# Reading a binder's interface with a carbon-nitrogen hydrolase

A loop tyrosine on this carbon-nitrogen hydrolase is ringed by side chains from an 88-residue minibinder, which also reaches across neighboring loops and helices. All structures and effects on binding described here are computed, and none has been measured.

Target sequence: MRVALIPMQVEDGNFGANWREFKRRFNEALEHRPDFIVFPEYCLTGFREWDFSGAELYDEITARVSELARKNNVYVVFGLLEPYKNCVYNSALLIGRNGEVLLKHRKFQEPYKFCTGNTVRTARTEFGKVAIIICGDLYNRRIAKWVRRKRPDFLFVPMEYSPEYGEPNEEDIAAMSERVGLLGVKTFIVNSFPPGGAWVFDGDGTLIGESRGEELLLWEGQP

Starting binder: MRRRSGRGRAIPISKPERRALLKFVEDRARKRGLTPEEFMREVLEDEELFEREAREYYGGRFELDFESLLDMYESEIRRILERLEAAR

That tyrosine is the target's Tyr165. Each mutant alters the binder and is compared with the parent sequence, meaning the best design up to that point.

## 1. L64W/E67L

Q: Which is predicted to bind more tightly, L64W/E67L or the parent sequence?

A: The parent sequence. Its loop residue Leu64 packs against the target's Gln109, Glu110 and Pro111, while Glu67, in helix 4, forms a salt bridge with the target's Arg141. The mutant has no reliable pose. Extra bulk or lost charge could be responsible, but the pair cannot separate them.

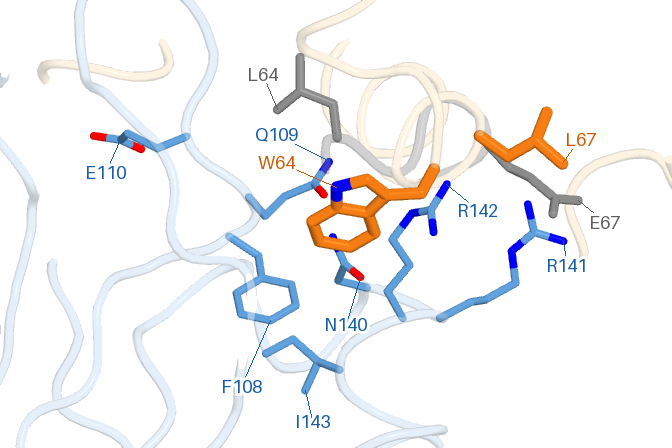
L64W/E67L overlaid on the parent's pose near target Gln109, Glu110 and Arg141, with old side chains gray, new ones orange and target residues blue. Dashes in these pictures mark polar contacts in a single prediction; the text goes by what most predictions agree on, which may be fewer bonds.

## 2. R83K

Q: Would R83K be a gain or a loss for predicted binding?

A: Neither one, and the parent stays. Arg83, in helix 4, hydrogen-bonds to the backbone of the target's Glu164 and rests on Tyr165. Lysine only grazes Glu164, so those contacts seem dispensable.

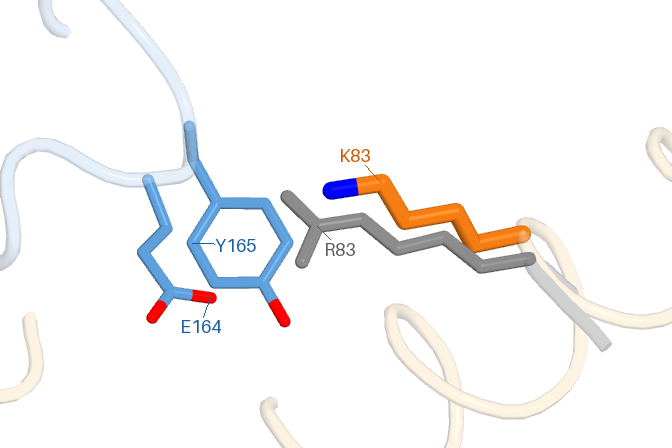
R83K beside target Glu164 and Tyr165.

## 3. D65F

Q: Is D65F harmful or helpful?

A: Harmful, the prediction suggests. The binder's loop residue Asp65 forms a salt bridge with the target's Arg141, hydrogen-bonds to its backbone and packs on Asn140. Its own backbone bonds to Gln109. Phenylalanine has no charge or polar side-chain atoms, which may be why the mutant cannot be placed with confidence.

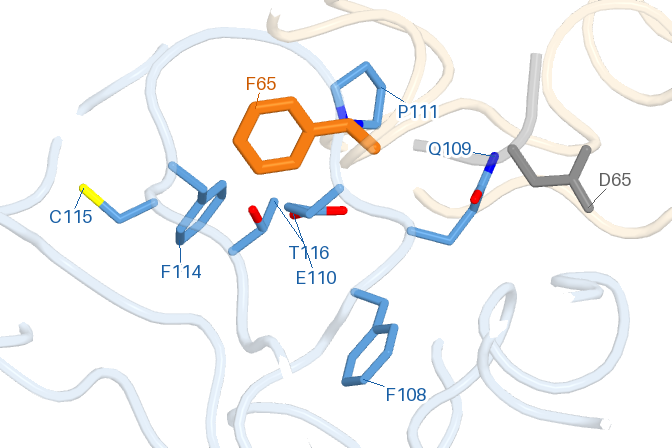
D65F overlaid on the parent's pose near target Phe108, Gln109, Glu110 and Pro111.

## 4. L64Y

Q: Between L64Y and the parent sequence, which is expected to bind more tightly?

A: Neither; they look equivalent, and the parent is retained. Tyrosine might replace leucine's packing on the target's Gln109 to Pro111 stretch, but its pose is too uncertain to tell. The tie does caution against blaming bulk alone for mutant 1.

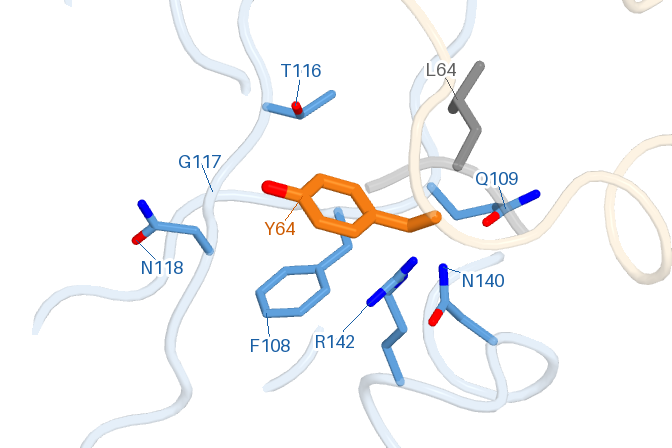
L64Y overlaid on the parent's pose near target Phe108, Gln109, Asn140 and Arg142.

## 5. I13N

Q: Does I13N bring a modelled gain or loss in binding?

A: A loss. Ile13, in the loop before helix 1, makes a backbone-to-backbone hydrogen bond with the target's Ser162 and packs on Tyr165. The mutant yields no dependable pose. Asparagine could in principle keep the backbone bond, so the likelier cost is lost hydrophobic contact with the ring.

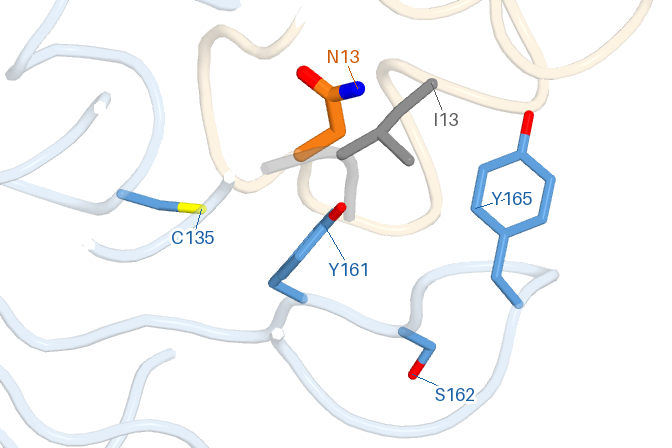
I13N near target Tyr161, Ser162 and Tyr165.

## 6. I13F

Q: Is I13F predicted to harm or help?

A: Neither, apparently, so isoleucine stays. Phenylalanine keeps both the Ser162 backbone bond and the packing on Tyr165, although the binder's Ala20 loses touch with the target's Trp50. Together with I13N, this suggests that position 13 needs a hydrophobic side chain, with some freedom of shape.

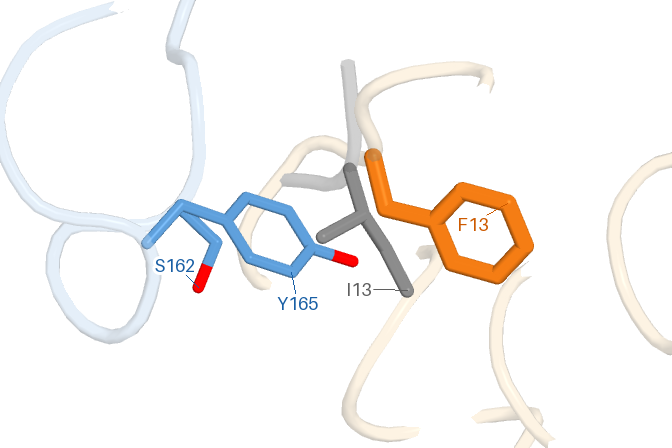
I13F beside target Ser162 and Tyr165.

## 7. E63I

Q: Compare E63I with the parent sequence: which has the tighter computed binding?

A: The parent does. Its loop residue Glu63 lies against the target's Thr116 and Asn118, and its backbone bonds to Asn140. A branched hydrocarbon may suit these polar neighbors poorly, though the mutant's uncertain pose leaves that unconfirmed.

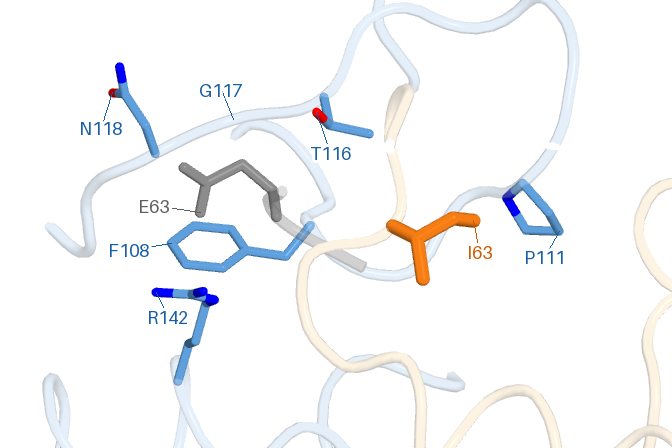
E63I overlaid on the parent's pose near target Phe108, Thr116 and Asn118.

## 8. K23Y

Q: Would K23Y be a gain or a loss in the prediction?

A: A gain, and it becomes the parent sequence. Lys23, in helix 1, only brushes the target's Tyr112. Tyrosine packs on Tyr112 and Trp50 and hydrogen-bonds to Glu49 and Trp50. A ring tipped with a hydroxyl plausibly suits this partly aromatic, partly polar patch.

Nearby, the binder's Pro16, Arg19 and Ala20 all give up packing on Trp50, while Pro16 picks up Tyr112 and Arg19 packs on Glu49.

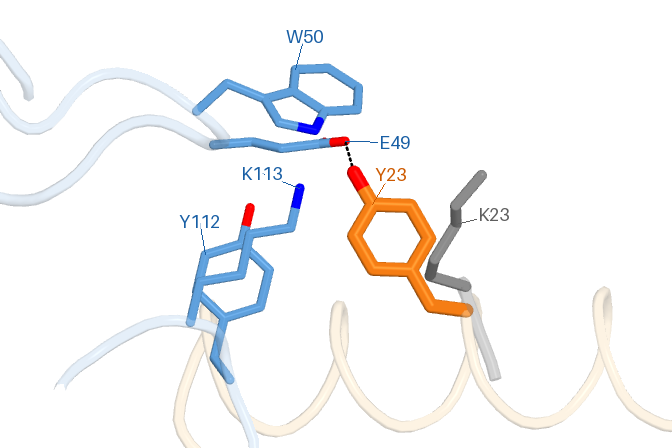
K23Y among target Glu49, Trp50 and Tyr112.

## 9. E67P/R79Y

Q: Is E67P/R79Y harmful or helpful?

A: Harmful, as modelled. Both changes lie in helix 4. Tyr79 packs on the target's Tyr165 as arginine did, whereas Pro67 still touches Arg141 but cannot form the salt bridge. Other contacts shift, with the binder's Glu17 and Ala20 leaving the target's Pro111. The missing bridge is a reasonable suspect, but neither change is tested alone.

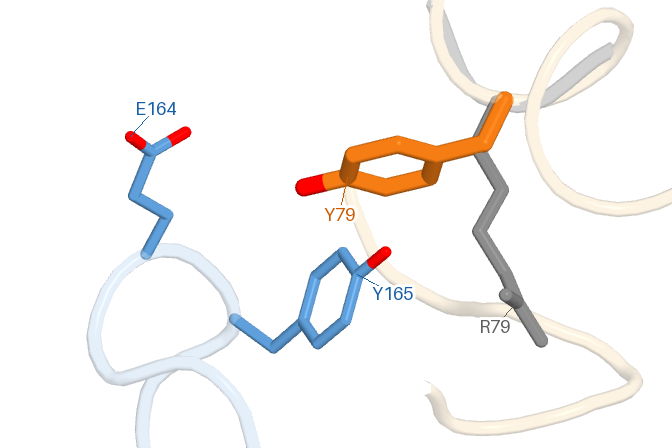
R79Y near target Glu164 and Tyr165, with the parent binder overlaid on the new pose.

## 10. R9L/E17D

Q: Which should bind more tightly by prediction, R9L/E17D or the parent sequence?

A: The parent, by a wide margin. In the starting design, loop residue Arg9 pairs with the target's Glu178, and Glu17 of helix 1 pairs with Lys107 while packing on Pro111. Leucine removes the first charge, and aspartate shortens the reach of the second. No convincing pose emerges, and either change could be the cause.

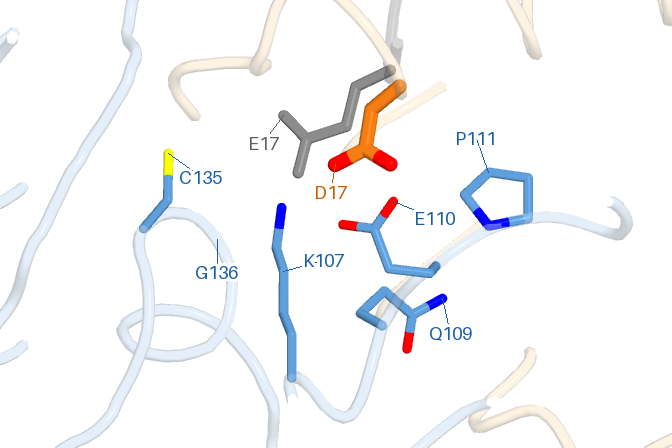
E17D near target Lys107, Glu110 and Pro111.

## 11. L64I/I80F

Q: Is L64I/I80F an expected gain or loss for binding?

A: A loss. Ile64 keeps the target's Glu110 and Pro111 but misses Gln109. In helix 4, Ile80 only skims Tyr165, and phenylalanine finds no lasting target contact. A new hydrogen bond from the binder's Arg18 to the target's Ser162 evidently does not compensate. Poorer packing at either position may contribute.

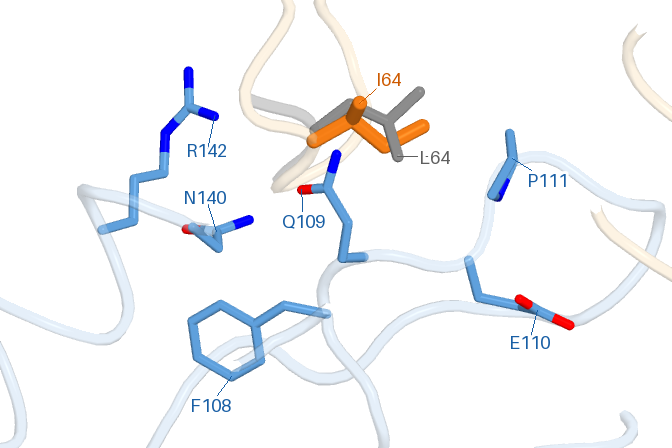
L64I beside target Gln109, Glu110 and Pro111.

## 12. A20W

Q: Does A20W harm or help predicted binding?

A: It appears to harm it. Ala20, in helix 1, sits against the target's Pro111 and Tyr112. Tryptophan keeps both, reaches Trp50 and hydrogen-bonds to the Tyr112 backbone.

Other binder residues pay for this: Lys15 loses its backbone bond to Glu160, Pro16 leaves Tyr112, and Glu17 leaves Pro111. The large ring probably nudges the helix out of its seat.

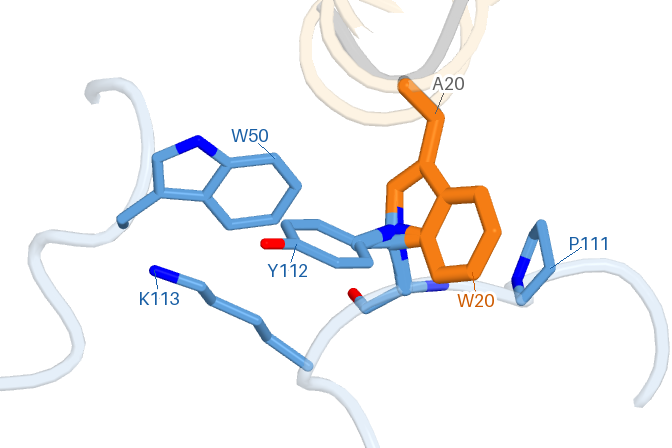
A20W among target Trp50, Pro111 and Tyr112.

## 13. I11K

Q: Set I11K against the parent sequence: which is modelled to bind more tightly?

A: The I11K mutant, which takes over as parent. Loop residue Ile11 packs on the target's Tyr139, whereas lysine makes only glancing contact with Tyr139, Tyr161 and Asp172. Elsewhere, the binder's Lys15 gains packing on Phe47, and its Glu63 gains a hydrogen bond to Thr116. The local contacts do not explain the improvement, though a positive charge may suit the acidic helix carrying Asp172.

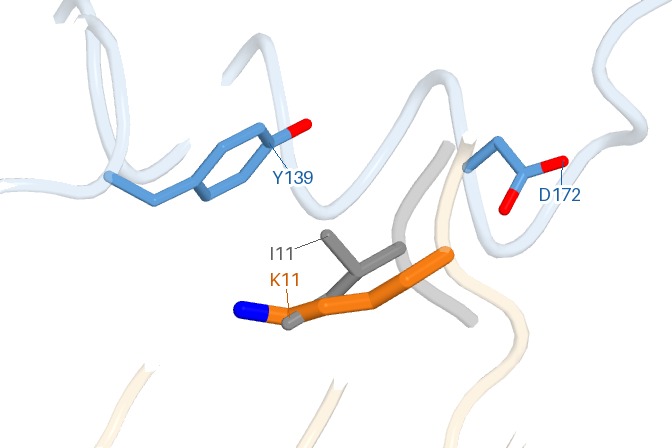
I11K near target Tyr139 and Asp172.

## 14. E67Y

Q: Would E67Y be a computed gain or loss?

A: A large loss. Tyrosine cannot replace Glu67's salt bridge to the target's Arg141, and the mutant has no trustworthy pose. Because this change stands alone, it supports the suspicion from mutants 1 and 9 that the negative charge matters.

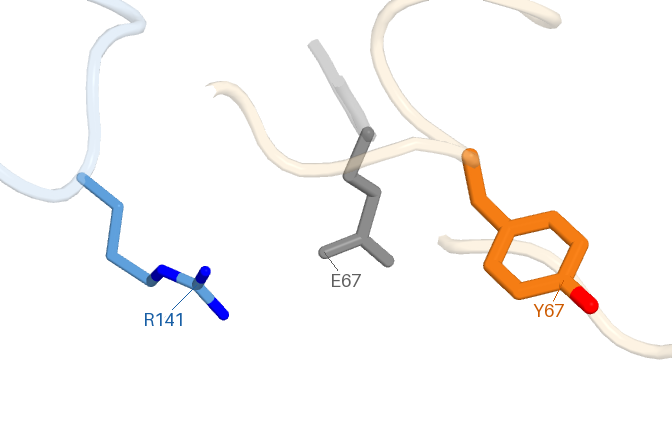
E67Y beside target Arg141.

## 15. L64E

Q: Is L64E harmful or helpful?

A: Very harmful, according to the prediction. Glutamate puts a negative charge where leucine packs against the target's Glu110 and Pro111. Repulsion and the cost of burying a charge are plausible reasons, especially as uncharged tyrosine ties, but the pose is too doubtful to confirm them.

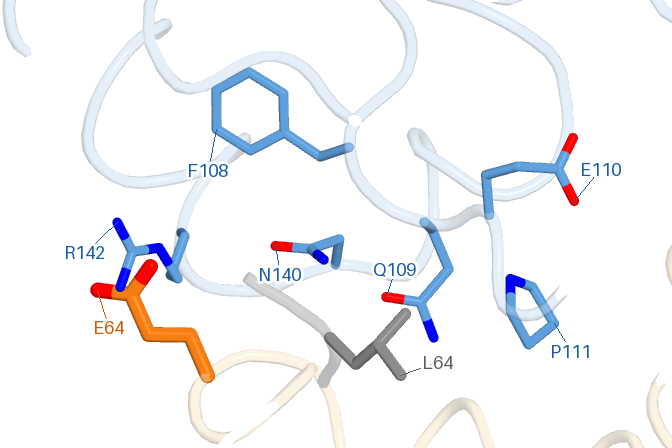
L64E overlaid on the parent's pose near target Gln109, Glu110 and Pro111.

## 16. E67Y/L69M

Q: Which has the tighter predicted binding, E67Y/L69M or the parent sequence?

A: The parent, by far. The Arg141 salt bridge is again removed, and methionine replaces the helix 4 leucine that packs on the target's Pro111. The placement is unreliable. E67Y alone already causes a large loss, so little can be said about methionine except that it offers no rescue.

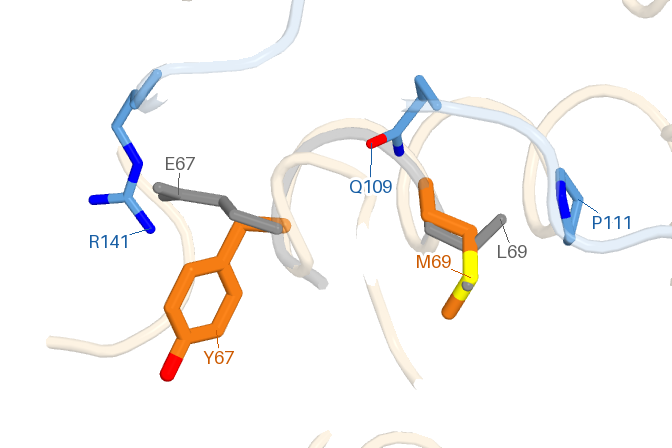
E67Y/L69M overlaid on the parent's pose near target Gln109, Pro111 and Arg141.

## 17. D65M

Q: Would D65M be a gain or a loss for modelled binding?

A: A large loss, with no well-defined pose. Methionine is flexible, but like phenylalanine it lacks the carboxylate that Asp65 offers the target's Arg141. Setbacks with such different shapes point to the missing charge and hydrogen bonding.

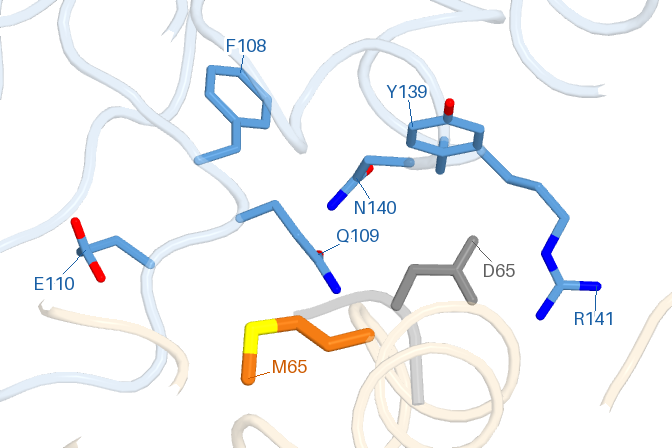
D65M overlaid on the parent's pose near target Gln109, Asn140 and Arg141.

## 18. P12L/R19V

Q: Is P12L/R19V expected to be harmful or helpful?

A: Helpful, apparently, and both changes are kept. In the loop, Leu12 packs on the target's Tyr161 and Asp172, as proline does. In helix 1, Val19 gives up arginine's salt bridge to Glu49, keeps the packing on Glu49 and Tyr112, and adds Phe47. Better hydrophobic fit or a freer loop may help, but the credit belongs to the pair.

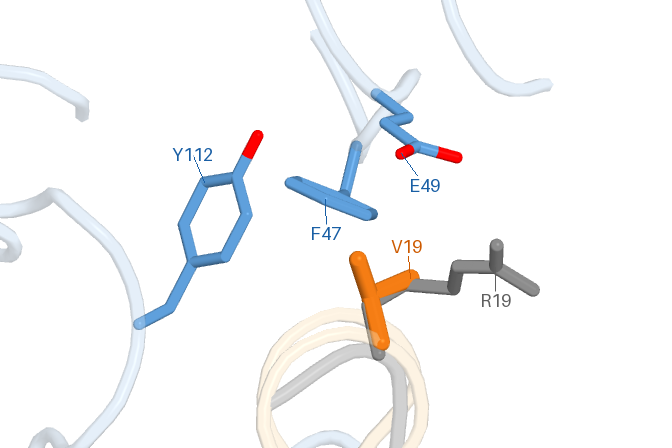
R19V among target Phe47, Glu49 and Tyr112.

## What this target wants from a binder

The best design carries I11K/P12L/R19V/K23Y. It is predicted to bind far better than the start, with a confidently modelled interface in which the binder's Lys11 now forms a salt bridge with the target's Glu171.

Final binder: MRRRSGRGRAKLISKPERVALLYFVEDRARKRGLTPEEFMREVLEDEELFEREAREYYGGRFELDFESLLDMYESEIRRILERLEAAR

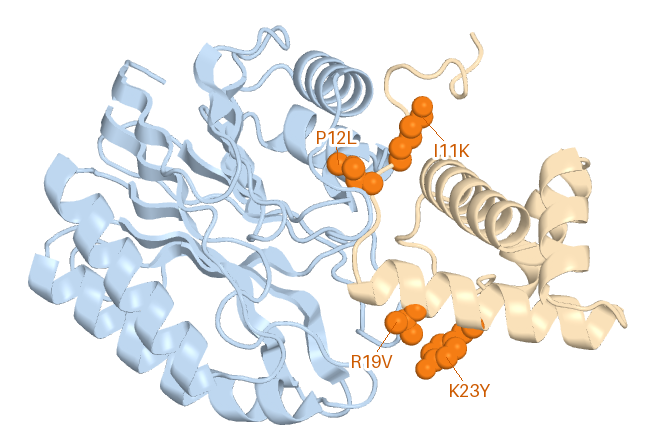
The final complex, with the target pale blue, the binder pale orange and side chains that differ from the start as orange spheres.

The predictions favor acidic side chains at binder positions 65 and 67, facing the target's Arg141. Beside them, they favor glutamate over isoleucine at 63 and an uncharged packing residue at 64, where nothing tried beats leucine. Position 13 is best kept hydrophobic against the target's Tyr165, while 83 accepts arginine or lysine.

Along helix 1, they favor a small residue at 20 and tyrosine at 23, against the target's Glu49, Trp50 and Tyr112 patch. Lysine is preferred to isoleucine at 11, and Leu12 with Val19 is supported as a pair. Arg9 and Glu17 are prudent to keep, although their separate roles are unresolved.

The changes to avoid, on these predictions, are removing the acids that face Arg141, putting an acid at 64 or a small polar residue at 13, and adding bulk at 20 that wins contacts at its neighbors' expense.